A histidine, able both to pack against other rings and to form hydrogen bonds, sat at one edge of a largely helical site on 4a-hydroxytetrahydrobiopterin dehydratase from Actinocrinis sp. The binder was a nanobody, numbered here sequentially along its chain.

Target sequence: MAERAPLDHRTVEHLLGSLEGWTREGDTIRRVYQADDFPGAIHLVNVVAVLAEQARHHPDIDIRWRTLTFTLSTHDAGDKVTMADIRLAEQINDAISTQPAAR

Starting nanobody: QVQLQESGGGLVQAGGSLRLSCAASGNIGITLFMGWYRQAPGKEREFVAGIYLGGYLYYADSVKGRFTISRDNAKNTVYLQMNSLKPEDTAVYYCAVKLIGLSSGTPSKDYWGQGTQVTVSS

The two are predicted to dock like this:
Amino acid sequence: MAERAPLDHRTVEHLLGSLEGWTREGDTIRRVYQADDFPGAIHLVNVVAVLAEQARHHPDIDIRWRTLTFTLSTHDAGDKVTMADIRLAEQINDAISTQPAAR
Amino acid sequence: QVQLQESGGGLVQAGGSLRLSCAASGNIGITLFMGWYRQAPGKEREFVAGIYLGGYLYYADSVKGRFTISRDNAKNTVYLQMNSLKPEDTAVYYCAVKLIGLSSGTPSKDYWGQGTQVTVSS
């Protein structure tokens, strides 16, 4: 199912209500996550990479030591948020909640 | 739905070995995590070892060097090889699997086995 139609900001804000840690930043959604250590951050990036490849939809990922910033929008929808972004954000949250506790 | 079938527990003397198995069946989907937790009497359930999506292996400090987790993807089975067992490893061992939700708005779901008893005598 192609969920790449752009969503208006009101709809995005509604969907963010059930999307822990994500905020709207203009025409993107974004989550900042701090891992317990750098190897943990890198492991999460690699988990997210597998999810993104399966979805054929990819976040921008900023890695600052153990702090990650995930930014999602859909380029072929005019760089707007789509349901593809929302679904991947949900999967990223699942990956975050599955991370092992501090090593 | 997903069903987990654990095996391999039992009674063993200190210094011995056991191998636990957990076979997952049903509508598996994308697996974020497969692994093992344990709970000794009067204690809280604790993480033992796990395989995360992407093939990353994690171990609790108390078992590093003694336990090895592995997975047979073709059989959807995870194994825990437990060597150099100590009385403090005595616990019920639970297989756990976390699957990604299949559609938007559907949360990921945790599945737990019924547990298998491991008893290590001195």

All structures and effects on binding described here were computed, and none was checked by experiment. Each design was made from, and compared with, the best one so far, called the template.

The first change, S108F, replaced a CDR3 serine that packed against target D94. It scored below the template. No reliable pose emerged, so the contacts offered no explanation, though a phenyl ring may have been too bulky there.

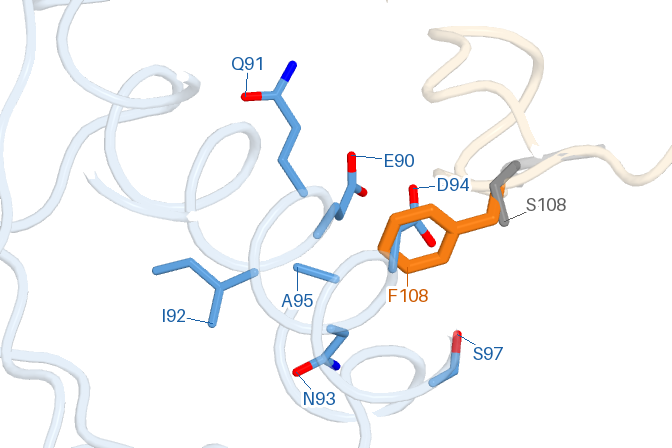
S108F overlaid on the template's pose near target D94, with the old side chain gray, the new one orange and target residues blue. Throughout, dashed lines are the polar contacts of just the one model drawn; the text follows the consensus of the predictions, so the two can differ.

S104L, also in CDR3, removed a hydrogen bond to target E90. The change was predicted to be tolerated and was not kept. Leucine lay against target M83 and R87, and this packing probably made up for the missing bond.

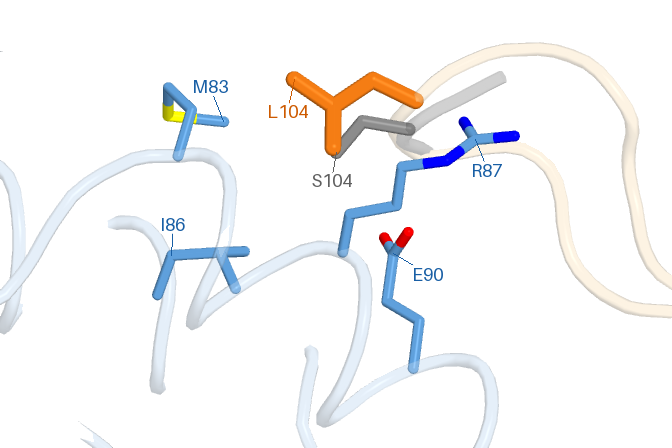
S104L with target M83, I86, R87 and E90.

S108A returned to the serine resting on target D94. This design scored above the template and took its place. Alanine preserved the packing and added a backbone hydrogen bond to D94, suggesting that a small side chain let the main chain settle close to the helix.

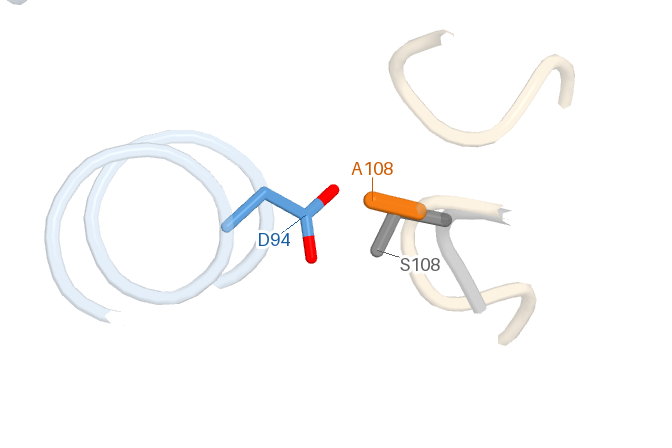
S108A beside target D94.

The next design paired Y52F, at a CDR2 tyrosine touching target H43, T98 and P100, with G105Y, at a CDR3 glycine whose backbone bonded to target E90. Together they gave a predicted loss. F52 kept its neighbors and added target Q99, whereas Y105 made no lasting contact. Binder G101 also switched its backbone bond from target R87 to Q91. CDR3 may have shifted, but neither change could be blamed alone.

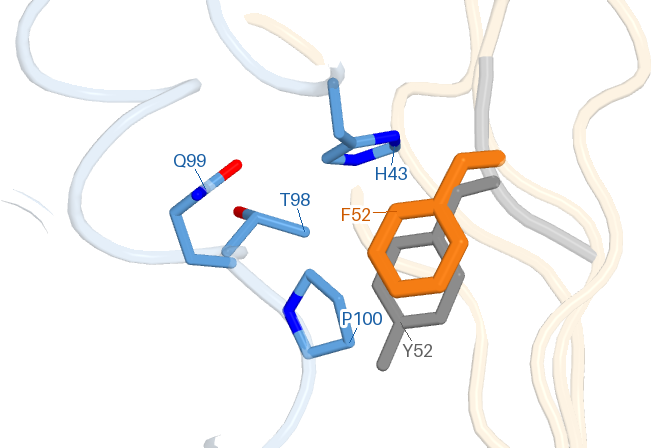
Y52F among target H43, T98, Q99 and P100.

L32W enlarged a CDR1 leucine lying on target D94, while Y58Q replaced a CDR2 tyrosine that bonded to target H43 and packed against it and P100. The pair was predicted to be severely damaging. With no credible pose, crowding by tryptophan and removal of the tyrosine ring both remained possible causes.

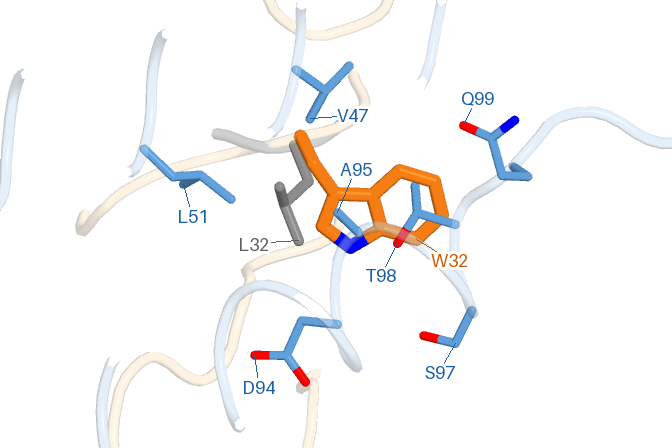
L32W overlaid on the template's pose near target L51, D94 and T98.

Y52Q exchanged the ring that covered target H43, T98 and P100 for an amide. It scored below the template. Glutamine formed hydrogen bonds to target T98 and Q99 but no longer reached H43 or P100. The new bonds apparently could not repay the loss of broad aromatic packing.

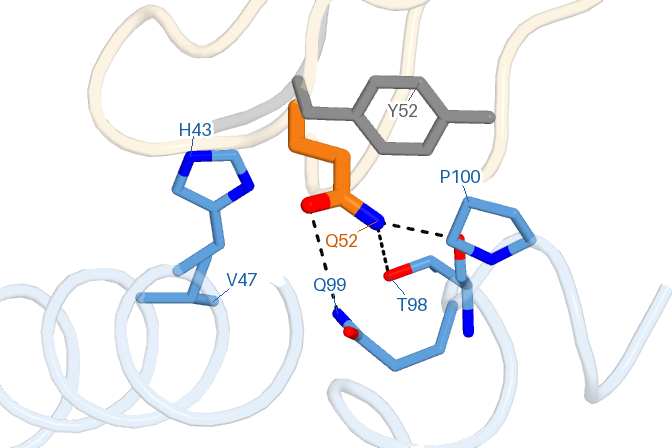
Y52Q with target H43, T98, Q99 and P100.

L102S shortened a CDR3 leucine that only grazed target R87. The design scored level with the template, which stayed in place. Serine was just as distant, so this side chain probably contributed little.

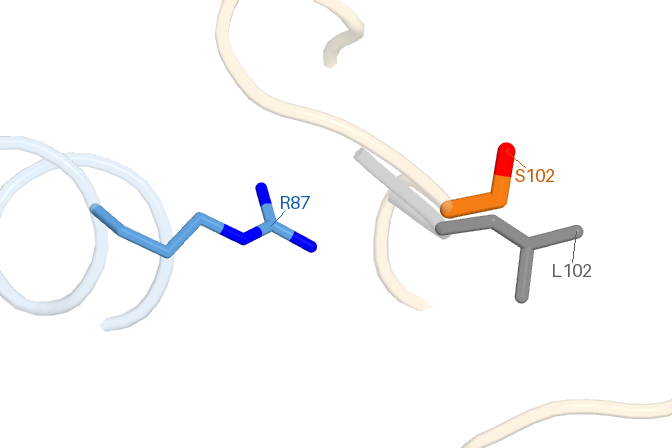
L102S near target R87.

I30V trimmed a CDR1 isoleucine packed on target L51 and Q54, and L102D put a charge at the position skirting target R87. A predicted loss followed. Valine hardly reached Q54, and aspartate brushed target Q91 without pairing with R87. Hydrogen bonds from binder Y56, G101 and S104 also disappeared. Reduced packing or the new charge could have been responsible.

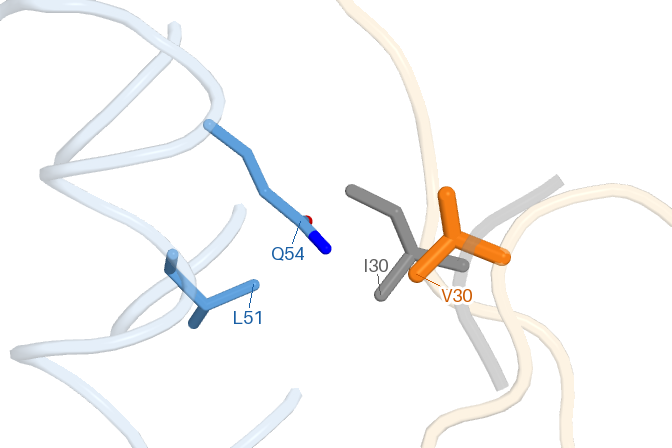
I30V beside target L51 and Q54.

K98G deleted the side chain of a CDR3 lysine that lay against target T98. The result was a large predicted loss, and the nanobody found no dependable pose. Glycine would have removed that packing and may also have loosened the base of the loop.

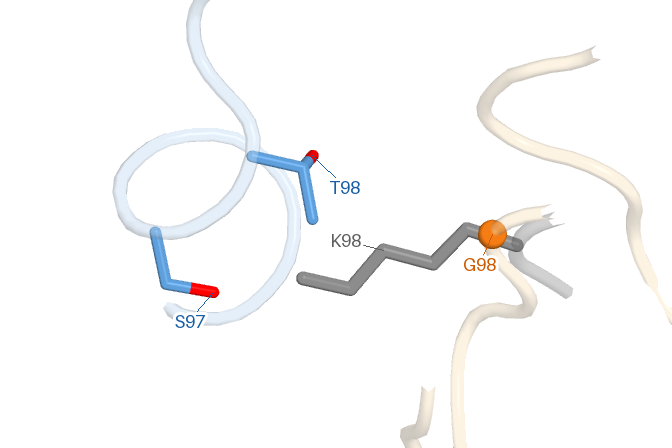
K98G near target S97 and T98.

K98P placed a rigid ring at the same contact with target T98. It scored far below the template, again without a trustworthy pose. Like glycine, proline lacked lysine's reach and charge, and it may also have distorted the backbone.

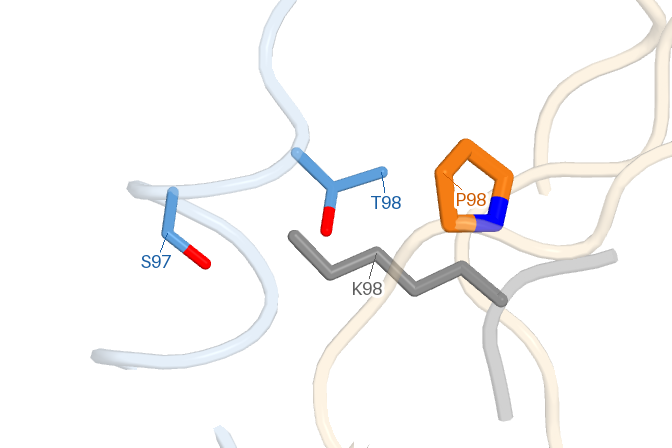
K98P overlaid on the template's pose near target S97 and T98.

In CDR2, Y56S removed a ring that packed on target H43 and N46 and hydrogen-bonded to the latter. The change was predicted to be advantageous and joined S108A in the template. Serine only skimmed H43, so the contacts did not explain the gain. The tyrosine may have fitted awkwardly despite its interactions.

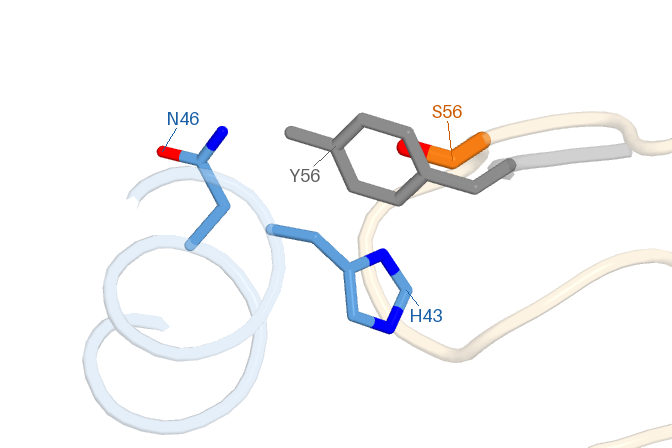
Y56S with target H43 and N46.

L53Q made a CDR2 leucine polar where it nestled among target V47, V50 and L51. This was predicted to be highly damaging, and no convincing pose remained. An amide on that hydrophobic patch would probably have given up water without finding hydrogen-bond partners.

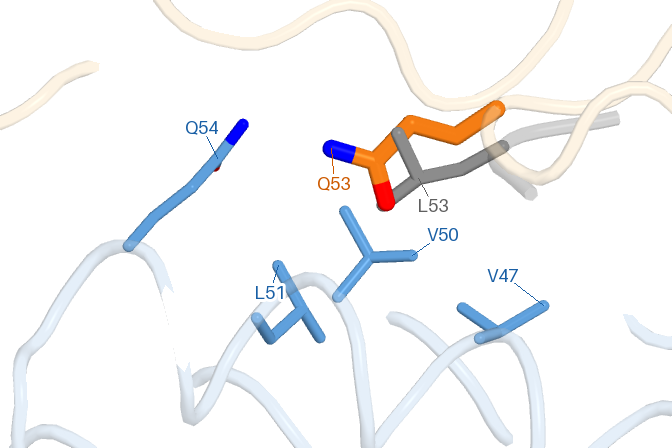
L53Q overlaid on the template's pose at target V47, V50, L51 and Q54.

G54S added a side chain to a CDR2 glycine just within reach of target V50. It came with K98I, at the lysine that packed on target T98 and bonded to the backbone of S97. The design scored far below the template and had no reliable pose. Isoleucine could not have supplied that bond, consistent with the earlier lysine replacements, but G54S may have contributed too.

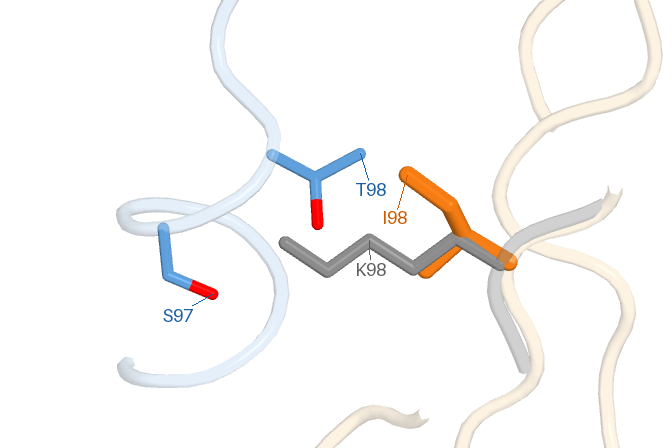
K98I overlaid on the template's pose near target S97 and T98.

Another design combined K98R, at the same lysine against target S97 and T98, with S104I, at the serine bonded to target E90. It brought a predicted gain, and both changes entered the template. Arginine retained the lysine's contacts and added a hydrogen bond to T98, while isoleucine traded the E90 bond for packing on target M83, I86 and R87. Meanwhile, binder S56 took over from Y58 in bonding to target H43. Either change could have helped, since neither was tested alone.

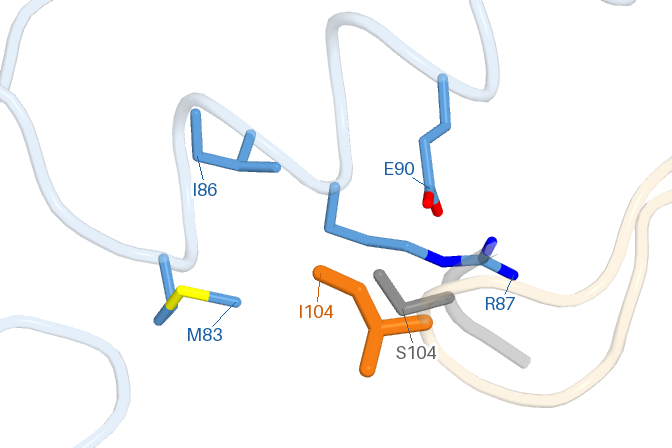
S104I with target M83, I86, R87 and E90.

G105E introduced an acid at the glycine whose backbone bonded to target E90. The predicted loss was large, with no stable placement on the target. As with the earlier tyrosine, a side chain may not have suited this close backbone approach, and repulsion from E90 could have added to the cost.

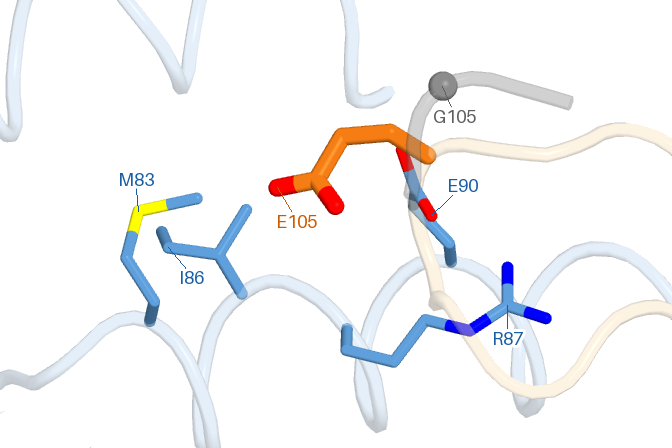
G105E overlaid on the template's pose near target M83, I86, R87 and E90.

G101F put a ring on the CDR3 glycine whose backbone bonded to target R87. It scored below the template. That bond survived, but binder S103 and A108 lost their backbone bonds to target R87 and D94, and binder I100 left target L51. The added bulk seemed to have displaced the surrounding loop.

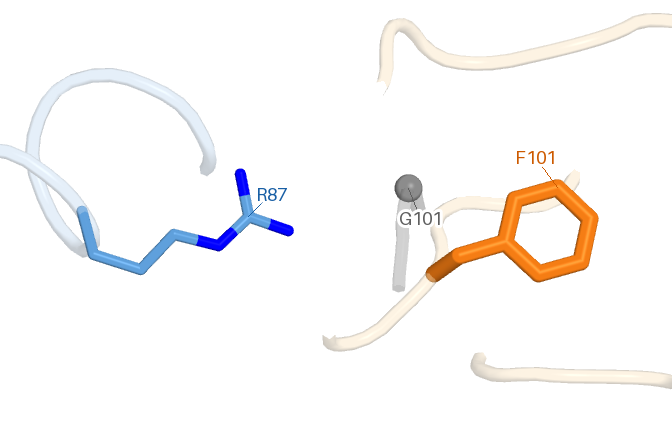
G101F beside target R87.

T106V swapped a hydroxyl for a methyl at a CDR3 position on the fringe of target R87. It was predicted to be tolerated and was not adopted. Valine remained equally peripheral, which probably explained the indifference.

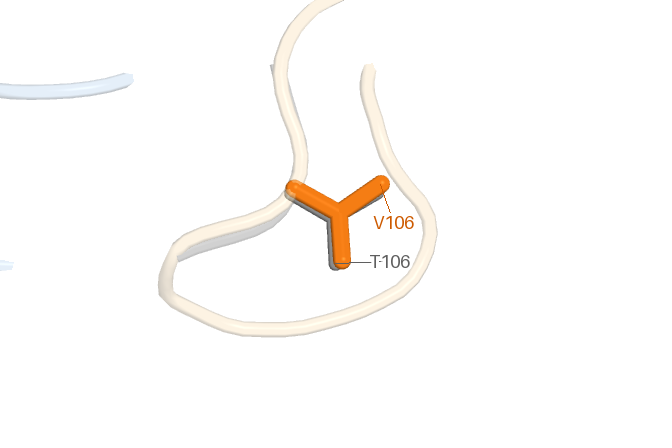
T106V, with no target residue close enough to be drawn.

L102S was then tried on the updated template, where the leucine still had only a glancing contact with target R87. Once more there was no clear predicted gain or loss, and leucine stayed. Serine made no persistent contact, again suggesting a minor role for this side chain.

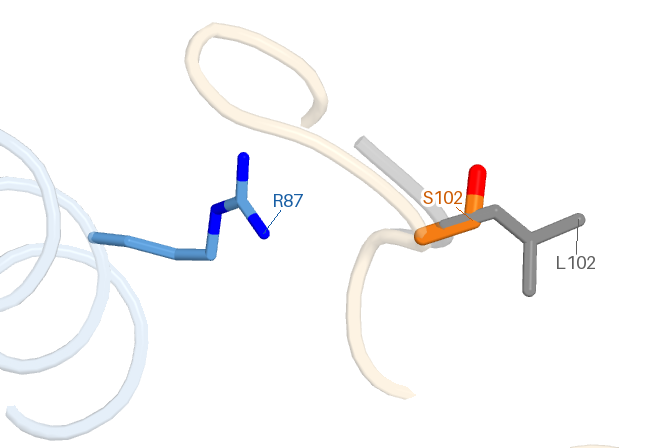
L102S in the updated template near target R87.

The best design overall carried Y56S, K98R, S104I and S108A. It scored far above the starting nanobody, although its modeled interface was only moderately certain.

Final nanobody: QVQLQESGGGLVQAGGSLRLSCAASGNIGITLFMGWYRQAPGKEREFVAGIYLGGSLYYADSVKGRFTISRDNAKNTVYLQMNSLKPEDTAVYYCAVRLIGLSIGTPAKDYWGQGTQVTVSS

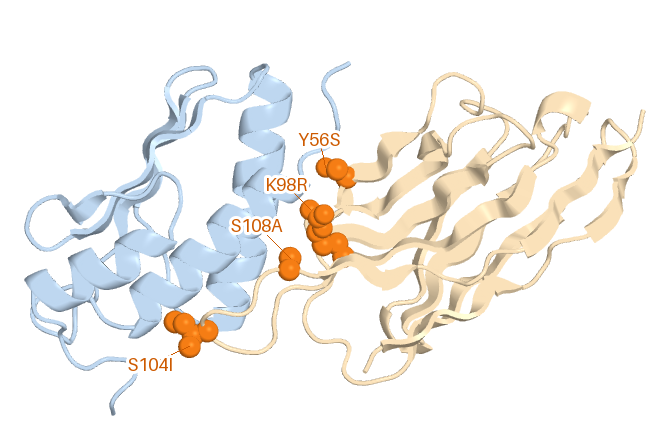
The final complex, with the target pale blue, the binder pale orange and the changed side chains as orange spheres.

Taken together, the predictions favored hydrophobic cover for target V47, V50 and L51, supplied by binder L53 with help from L32 and I100, and an aromatic ring at binder position 52 across target H43, T98 and P100. Binder position 98 called for a long, basic hydrogen-bond donor reaching target S97 and T98. Along the helix bearing target R87, E90 and D94, CDR3 relied on backbone bonds, with glycine preferred at 101 and 105 and alanine at 108. Serine was preferred to tyrosine at binder position 56, and position 104 accepted a branched hydrophobic residue against target M83 and R87.

The changes to avoid, by the same predictions, were bulk or acid where the CDR3 backbone approached the helix, glutamine in place of binder Y52 or L53, and a short or nonpolar residue at binder position 98. The single changes tried at the peripheral binder positions 102 and 106 offered no predicted benefit.